# Mutating a nanobody against an MmcQ/YjbR family protein

The target is an MmcQ/YjbR family DNA-binding protein from Actinomycetes.

Target sequence: MLQISEVDRLAAALAGVRRSTTDGLAQWRYHGRLVARQIDGTTLVIRADFDYRDWLLRQFPDTFSVPARYAKHMMVIADLTNGDAGAIEDALEAAWQLQRSAD

Starting nanobody, numbered sequentially rather than by an antibody scheme: DVQLVESGGGLVQPGGSLRLSCAASGFTSSISSMSWFRQAPGKEREFIGAIGLSRGRTYYADSEKGRFTISRDNSKNTLYLQMNSLRPEDTAVYYCAASTIFFGDSAEKYEYWGQGTLVTVSS

The two are predicted to dock like this:
Amino acid sequence: MLQISEVDRLAAALAGVRRSTTDGLAQWRYHGRLVARQIDGTTLVIRADFDYRDWLLRQFPDTFSVPARYAKHMMVIADLTNGDAGAIEDALEAAWQLQRSAD
Amino acid sequence: DVQLVESGGGLVQPGGSLRLSCAASGFTSSISSMSWFRQAPGKEREFIGAIGLSRGRTYYADSEKGRFTISRDNSKNTLYLQMNSLRPEDTAVYYCAASTIFFGDSAEKYEYWGQGTLVTVSS
């Protein structure tokens, strides 16, 4: 299980990532590009390229999901309550690396 | 630029064990993940497992069934693959790979590759 405060701590260690809040929900961006955002108190959207996302879904089917309407977007949904904390932490770092590579 | 050099391959009997090493040198501070792949004759390169260097978490292909263990030296310049209960179908060239960006089983994600080390499992 991950708390939002633990996500905040991890994101604060990622160089160039800034936190903001929209309608009471946190989001984290690198140079304006989304790294992750909160959907509700226990769920994140995390940026992920399609190959990495497919691998996450195979390796951690109880942690990550992709609703059909998101299939064509480079993102994955993570369950903070029931999901694998280490996998989510690594996915957050990978999202940051993805956004850094766009520089 | 990063160089990877595998070692530890050789001939081993079925049921035996072998430990492979991968020495990383050069601009290694840019590397985010390292992995092991193998390629048997006439087959495509197969993912064995990976390690995320920031947090040290290991990941394995579903097909490995717990016979192989990835670890690294405390100095963090050497990656290991411990192989137990070896079988003739494990015969392959074993490759170490590294990436600046991602984890996963797609060989295309890995920018740096070693030359490989041959493992032969035969009586």

All structures and binding effects described here are computed, not measured.

## Contacts from the three CDR loops

Round 1 introduces S32A and K109R into the starting design, the first template. The predicted effect on affinity is detrimental. In CDR1, Ala32 gives up the serine's hydrogen bond to target Gln97. In CDR3, Arg109 forms salt bridges with target Asp49 and Asp51, where lysine bridges only Asp49. The backbone of binder Tyr60 also loses its hydrogen bond to target Gln59. This round alone cannot assign the cost to either mutation.

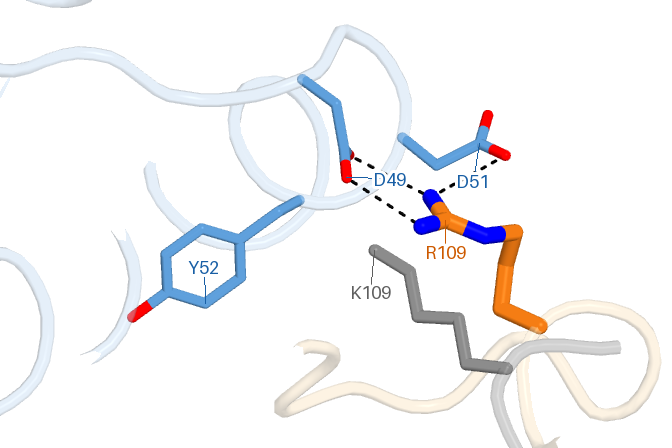
K109R beside target Asp49, Asp51 and Tyr52, with the old side chain gray, the new one orange and target residues blue. Throughout, dashed lines are the polar contacts of just the one model drawn; the discussion ignores those that don't recur across predictions.

With S54Y, in round 2, predicted binding weakens sharply. Ser54 in CDR2 hydrogen-bonds to Glu93 on a target helix, whereas tyrosine only rests against it. Polar links to target Gln97, Gln59 and Asp49 also disappear, suggesting that the large ring disturbs the wider fit. The template keeps serine.

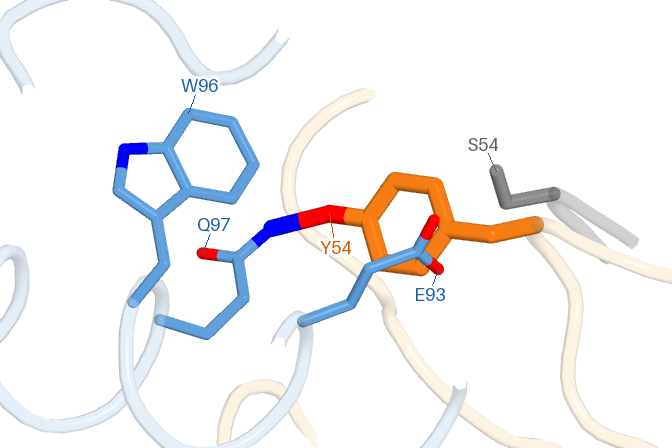
S54Y beside target Glu93, Trp96 and Gln97.

When S32A is modeled alone in round 3, the complex is stabilized. Alanine trades the hydrogen bond to target Gln97 for packing against the same residue, perhaps because a methyl group is cheaper to bury than a hydroxyl. S32A enters the template, and the comparison points to K109R as the liability in round 1.

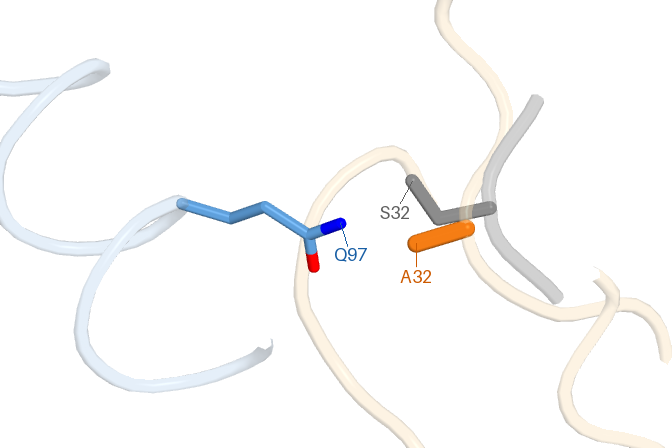
S32A beside target Gln97.

## CDR3 and the helix bearing target Tyr52 and Trp55

In round 4, the form carrying F102W and S106A is predicted to perform worse than the template. Binder Phe102 lies against target Asp51 and Tyr52, while tryptophan contacts Tyr52, Trp55 and Ala94. Binder Ala106 settles against target Asp51, which the serine only grazes. The added packing does not explain the decline, and neither mutation is kept.

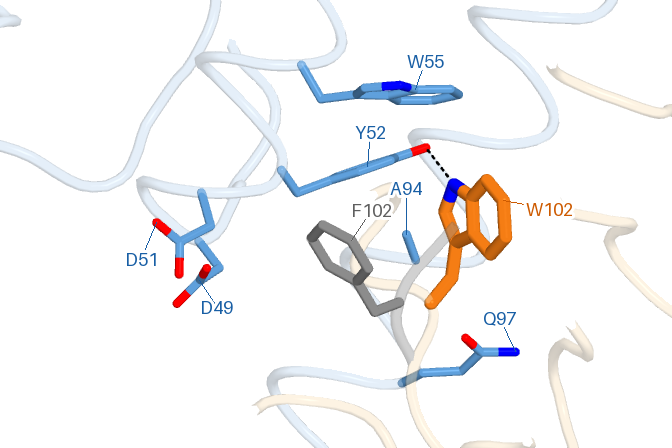
F102W among target Asp51, Tyr52, Trp55 and Ala94.

Round 5 isolates F102W, and the computed verdict is that it destabilizes binding. Trp102 again reaches target Trp55 and Ala94, and it hydrogen-bonds to Tyr52 and, through a backbone contact, Gln97. Its neighbor Phe103, however, leaves target Tyr52 and Ala94 for Asp49. The larger ring may gain its contacts at its neighbor's expense, and it is not retained.

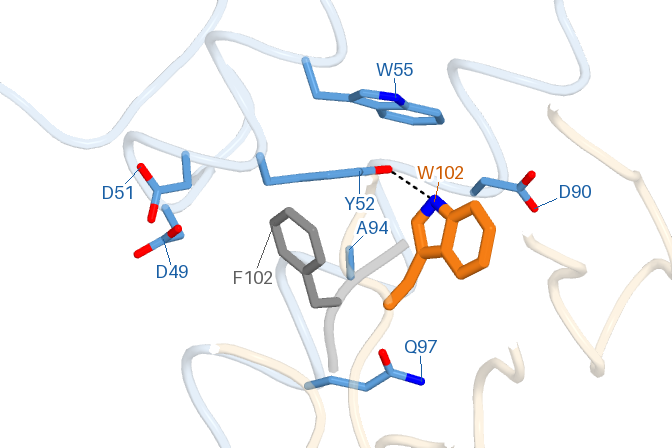
F102W among target Asp49, Tyr52, Trp55, Ala94 and Gln97.

Round 6 makes K109A, and the expected effect on affinity is strongly detrimental. In the template, Lys109 lies along target Asp51 and forms a salt bridge with it. Alanine, short and uncharged, makes no lasting contact. This acidic patch appears to need a positive partner, so lysine stays.

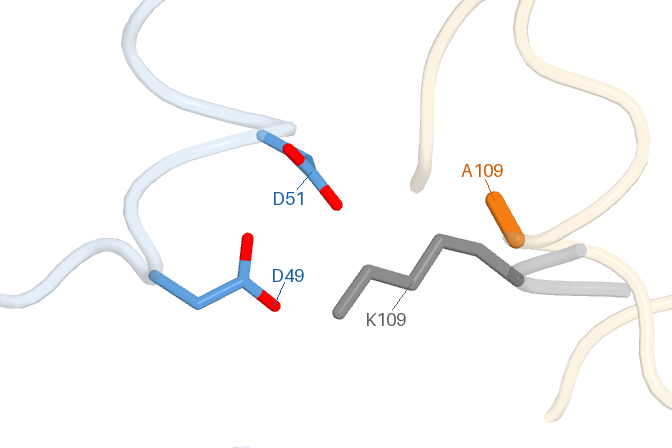
K109A beside target Asp49 and Asp51.

With F103W and D105Y, in round 7, modeled binding weakens greatly. Trp103 keeps contact with target Tyr52 but exchanges Ala94 for Trp55. Binder Asp105 rests on target Trp55 and pairs with Arg58, whereas tyrosine offers only a hydrogen bond to that arginine. The lost charge pair is a plausible cause, although the two mutations are not separated. Both are dropped.

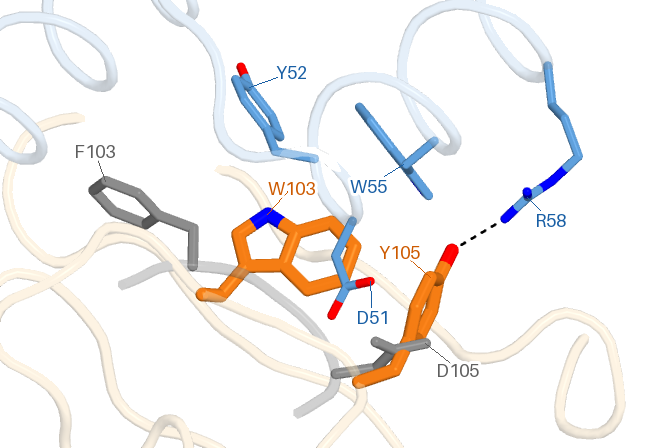
F103W and D105Y near target Tyr52, Trp55 and Arg58, with the old binder laid onto the new pose.

## The target's acidic helix and neighboring aromatic surface

When R55H and D105Q are modeled in round 8, the complex is strongly destabilized. Arg55 in CDR2 forms salt bridges with target Asp90 and Glu93, which the shorter, mostly neutral histidine scarcely reaches. Gln105 keeps contact with target Trp55 and adds a backbone hydrogen bond to Asp51, but lacks the bridge to Arg58. The binder shifts, plausibly because two charged anchors go at once.

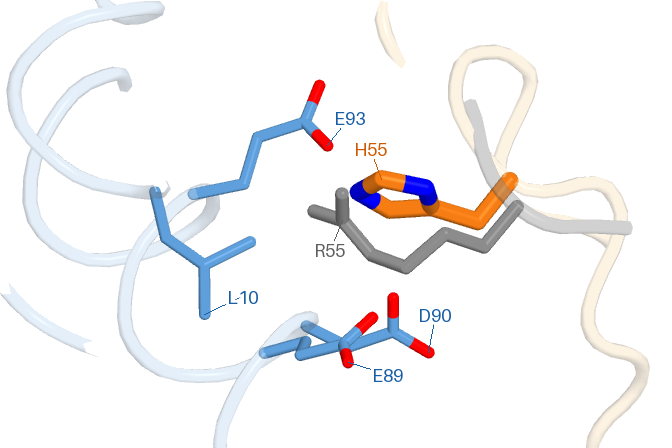
R55H beside target Glu89, Asp90 and Glu93.

The Y59W form of round 9 is predicted to perform far worse than the template. Tyr59 in CDR2 does two jobs, packing against target Trp55 and Phe60 and hydrogen-bonding to Asp90. Tryptophan preserves only the Trp55 contact, and binder Arg57 also leaves target Phe60. The site seems to need tyrosine's particular arrangement of ring and hydroxyl.

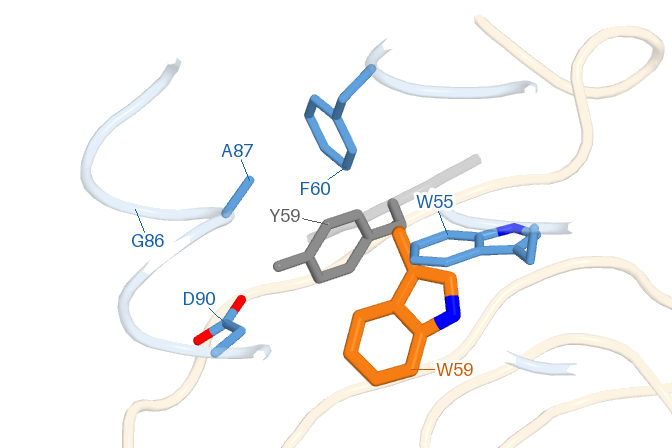
Y59W among target Trp55, Phe60 and Asp90.

Round 10 places G104L in CDR3, and the computed verdict is strongly destabilizing. Leucine presses against target Trp55, which glycine hardly meets, but binder Phe103 loses target Tyr52 and Ala94, and binder Phe102 changes partners. Glycine, which is retained, may give the loop room or a backbone shape that leucine cannot.

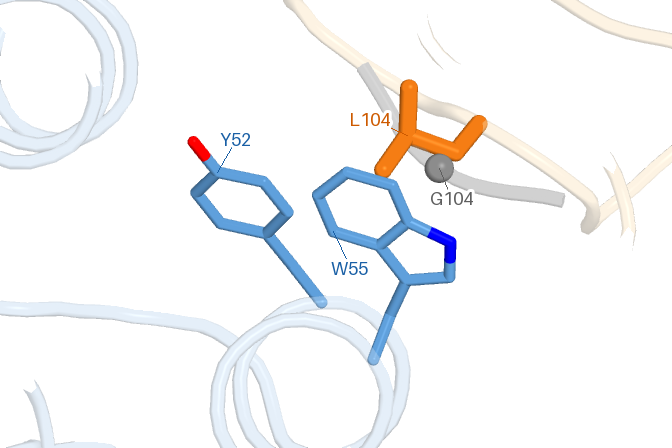
G104L beside target Tyr52 and Trp55.

Round 11 makes R55Y, with a severely detrimental predicted effect on affinity. The variant cannot be placed reliably on the target, so its contacts are unknown. A neutral ring cannot, however, reproduce the arginine's salt bridges to target Asp90 and Glu93.

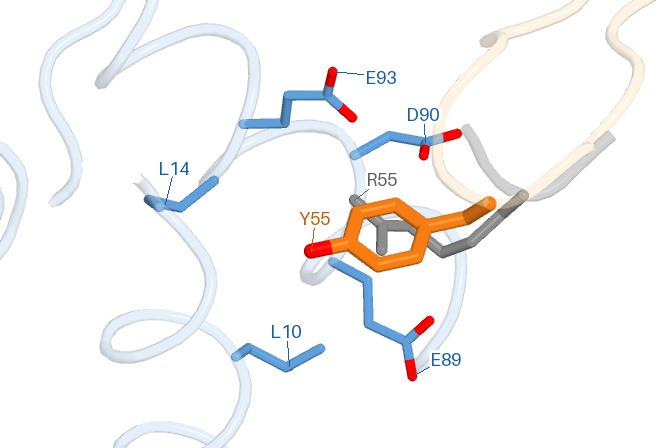
R55Y near target Glu89, Asp90 and Glu93.

With S54D and Y59L, in round 12, binding is expected to weaken greatly. Again no dependable binding geometry emerges. Aspartate would put a negative charge beside target Glu93, the serine's partner, and leucine lacks the tyrosine hydroxyl that bonds to target Asp90. Either mutation, or both, could be responsible.

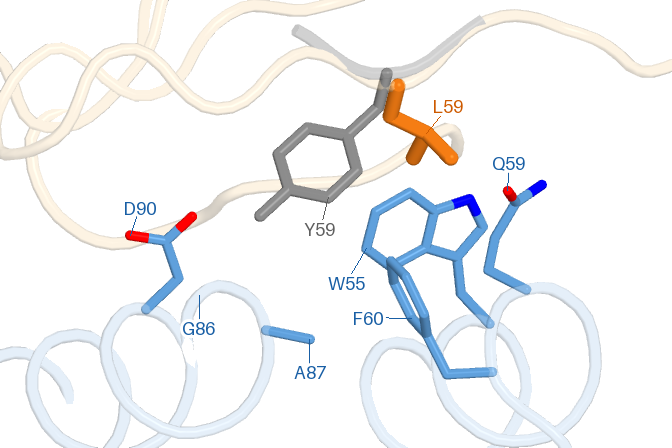
Y59L near target Trp55, Phe60 and Asp90, with the variant laid onto the earlier design's pose.

When R55K is modeled in round 13, the complex is destabilized. Lysine pairs with target Glu89 instead of Asp90 and Glu93, while binder Arg57 leaves target Phe60 and Asp84. The penalty is smaller than for tyrosine, suggesting that charge helps but that arginine's broad guanidinium group spans these carboxylates better. The template still carries only S32A.

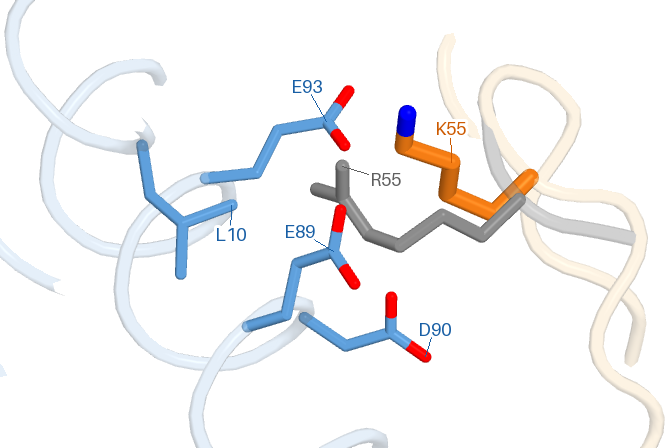
R55K beside target Glu89, Asp90 and Glu93.

## Around target Asp51, Asp90 and Gln97

In round 14, the form carrying G52V and E108H is predicted to perform far better than the template. Neither original residue holds a steady contact. Now Val52 in CDR2 packs against target Asp90, and His108 in CDR3 hydrogen-bonds to target Asp51. Binder Phe102 trades target Asp51 for Trp55 and a backbone hydrogen bond to Gln97. Binder Phe103 changes partners as in round 5, so that rearrangement is not always costly.

Valine may fill a gap, and replacing glutamate may relieve repulsion near the target's aspartates. Neither mutation can be credited alone, and both enter the template.

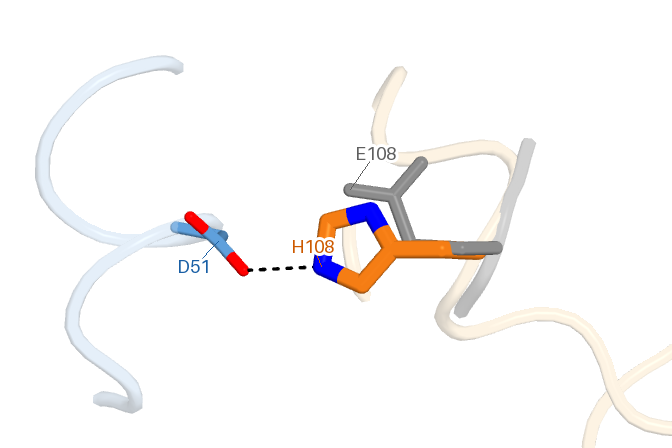
E108H beside target Asp51.

Round 15 brings S30W and A32F into CDR1, and the computed verdict is destabilizing. Trp30 loses the backbone hydrogen bond that Ser30 makes with target Arg100. Phe32 extends beyond target Gln97 to Glu93 and Ala94, but in CDR3, Ile101 loses target Leu98 and Phe102 loses target Trp55 and Gln97. Bulk in one loop may unseat another, and the pair is discarded.

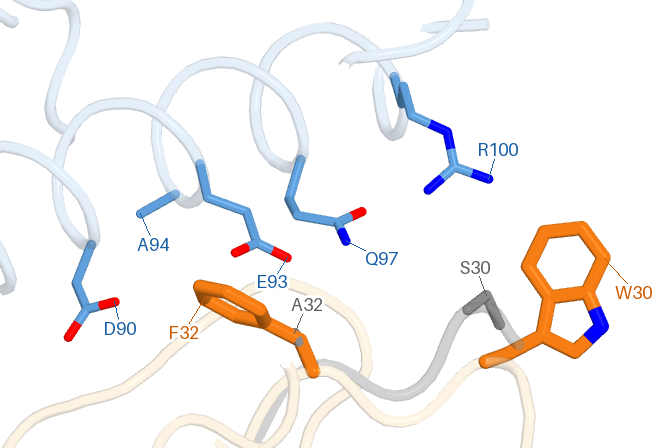
A32F and S30W near target Glu93, Ala94, Gln97 and Arg100.

## The surface around target Trp55 and Arg58

Round 16 makes D105F, and the predicted effect on affinity is strongly detrimental. Phenylalanine lies against target Asp51 and Trp55 but cannot form the aspartate's salt bridge to Arg58. Binder Val52, Tyr59 and Ile101 also lose packing. Every replacement tried at position 105 removes this charge pair, and this single mutation gives the clearest sign that it matters.

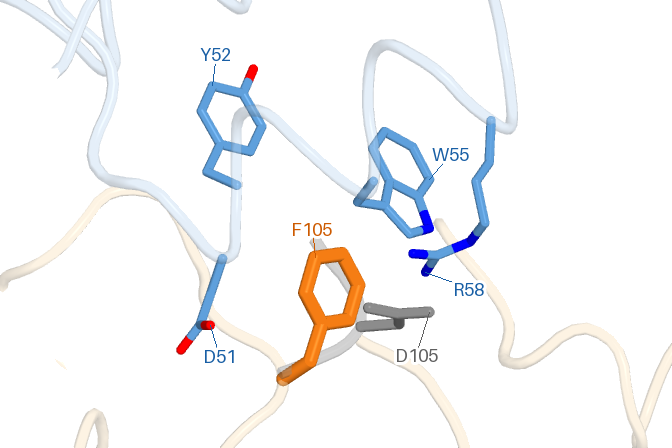
D105F among target Asp51, Trp55 and Arg58.

With S54F and F102L, in round 17, computed binding weakens sharply. Phe54 touches target Glu93 without the serine's hydrogen bond, echoing round 2. Leu102 keeps target Tyr52 and reaches Asp90 and Ala94, but gives up Trp55 and the backbone bond to Gln97. Both losses may contribute, and the template is unchanged.

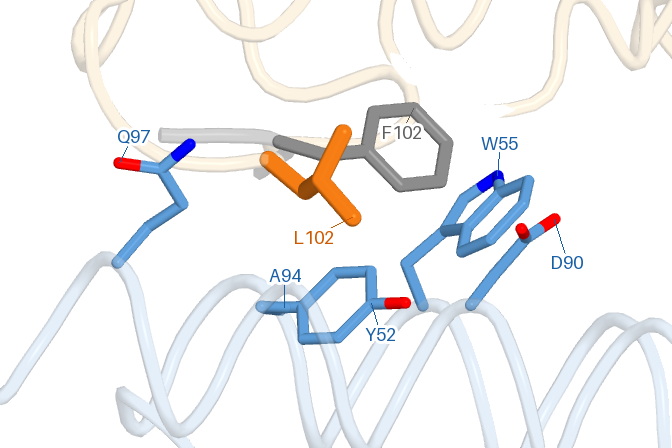
F102L among target Tyr52, Trp55, Asp90, Ala94 and Gln97.

## What the target asks of a binder

The best design carries S32A, G52V and E108H. It is predicted to bind far better than the starting nanobody, with a confidently modeled interface.

Final sequence: DVQLVESGGGLVQPGGSLRLSCAASGFTSSIASMSWFRQAPGKEREFIGAIVLSRGRTYYADSEKGRFTISRDNSKNTLYLQMNSLRPEDTAVYYCAASTIFFGDSAHKYEYWGQGTLVTVSS

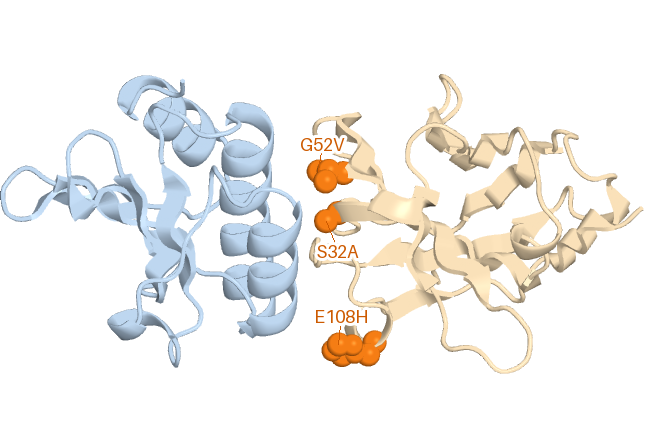
The final complex, with the target pale blue, the binder pale orange and the side chains from S32A, G52V and E108H as orange spheres.

The predictions favor a binder that matches the target's charges. Binder Arg55 faces the acidic helix at target Glu89 and Asp90, binder Lys109 meets target Asp49 and Asp51, and binder Asp105 pairs with target Arg58. Binder Arg57 bridges to target Asp84, although no mutation tests it directly.

Over the aromatic surface of target Tyr52, Trp55 and Phe60, the models favor Tyr59 and Phe102 in the binder, with Gly104 nearby. They also prefer small residues facing target Glu93 and Gln97, namely a hydrogen-bonding Ser54 and a nonpolar Ala32. Binder Val52 and His108, favored as a pair, add packing and a hydrogen bond at previously idle positions.

The predictions argue against neutralizing the charged anchors, exchanging arginine and lysine at binder positions 55 and 109, and enlarging the side chains at 54, 59, 102 or 104. A bulkier residue often gains contacts of its own while others are lost elsewhere, so each mutation is best judged across the whole interface.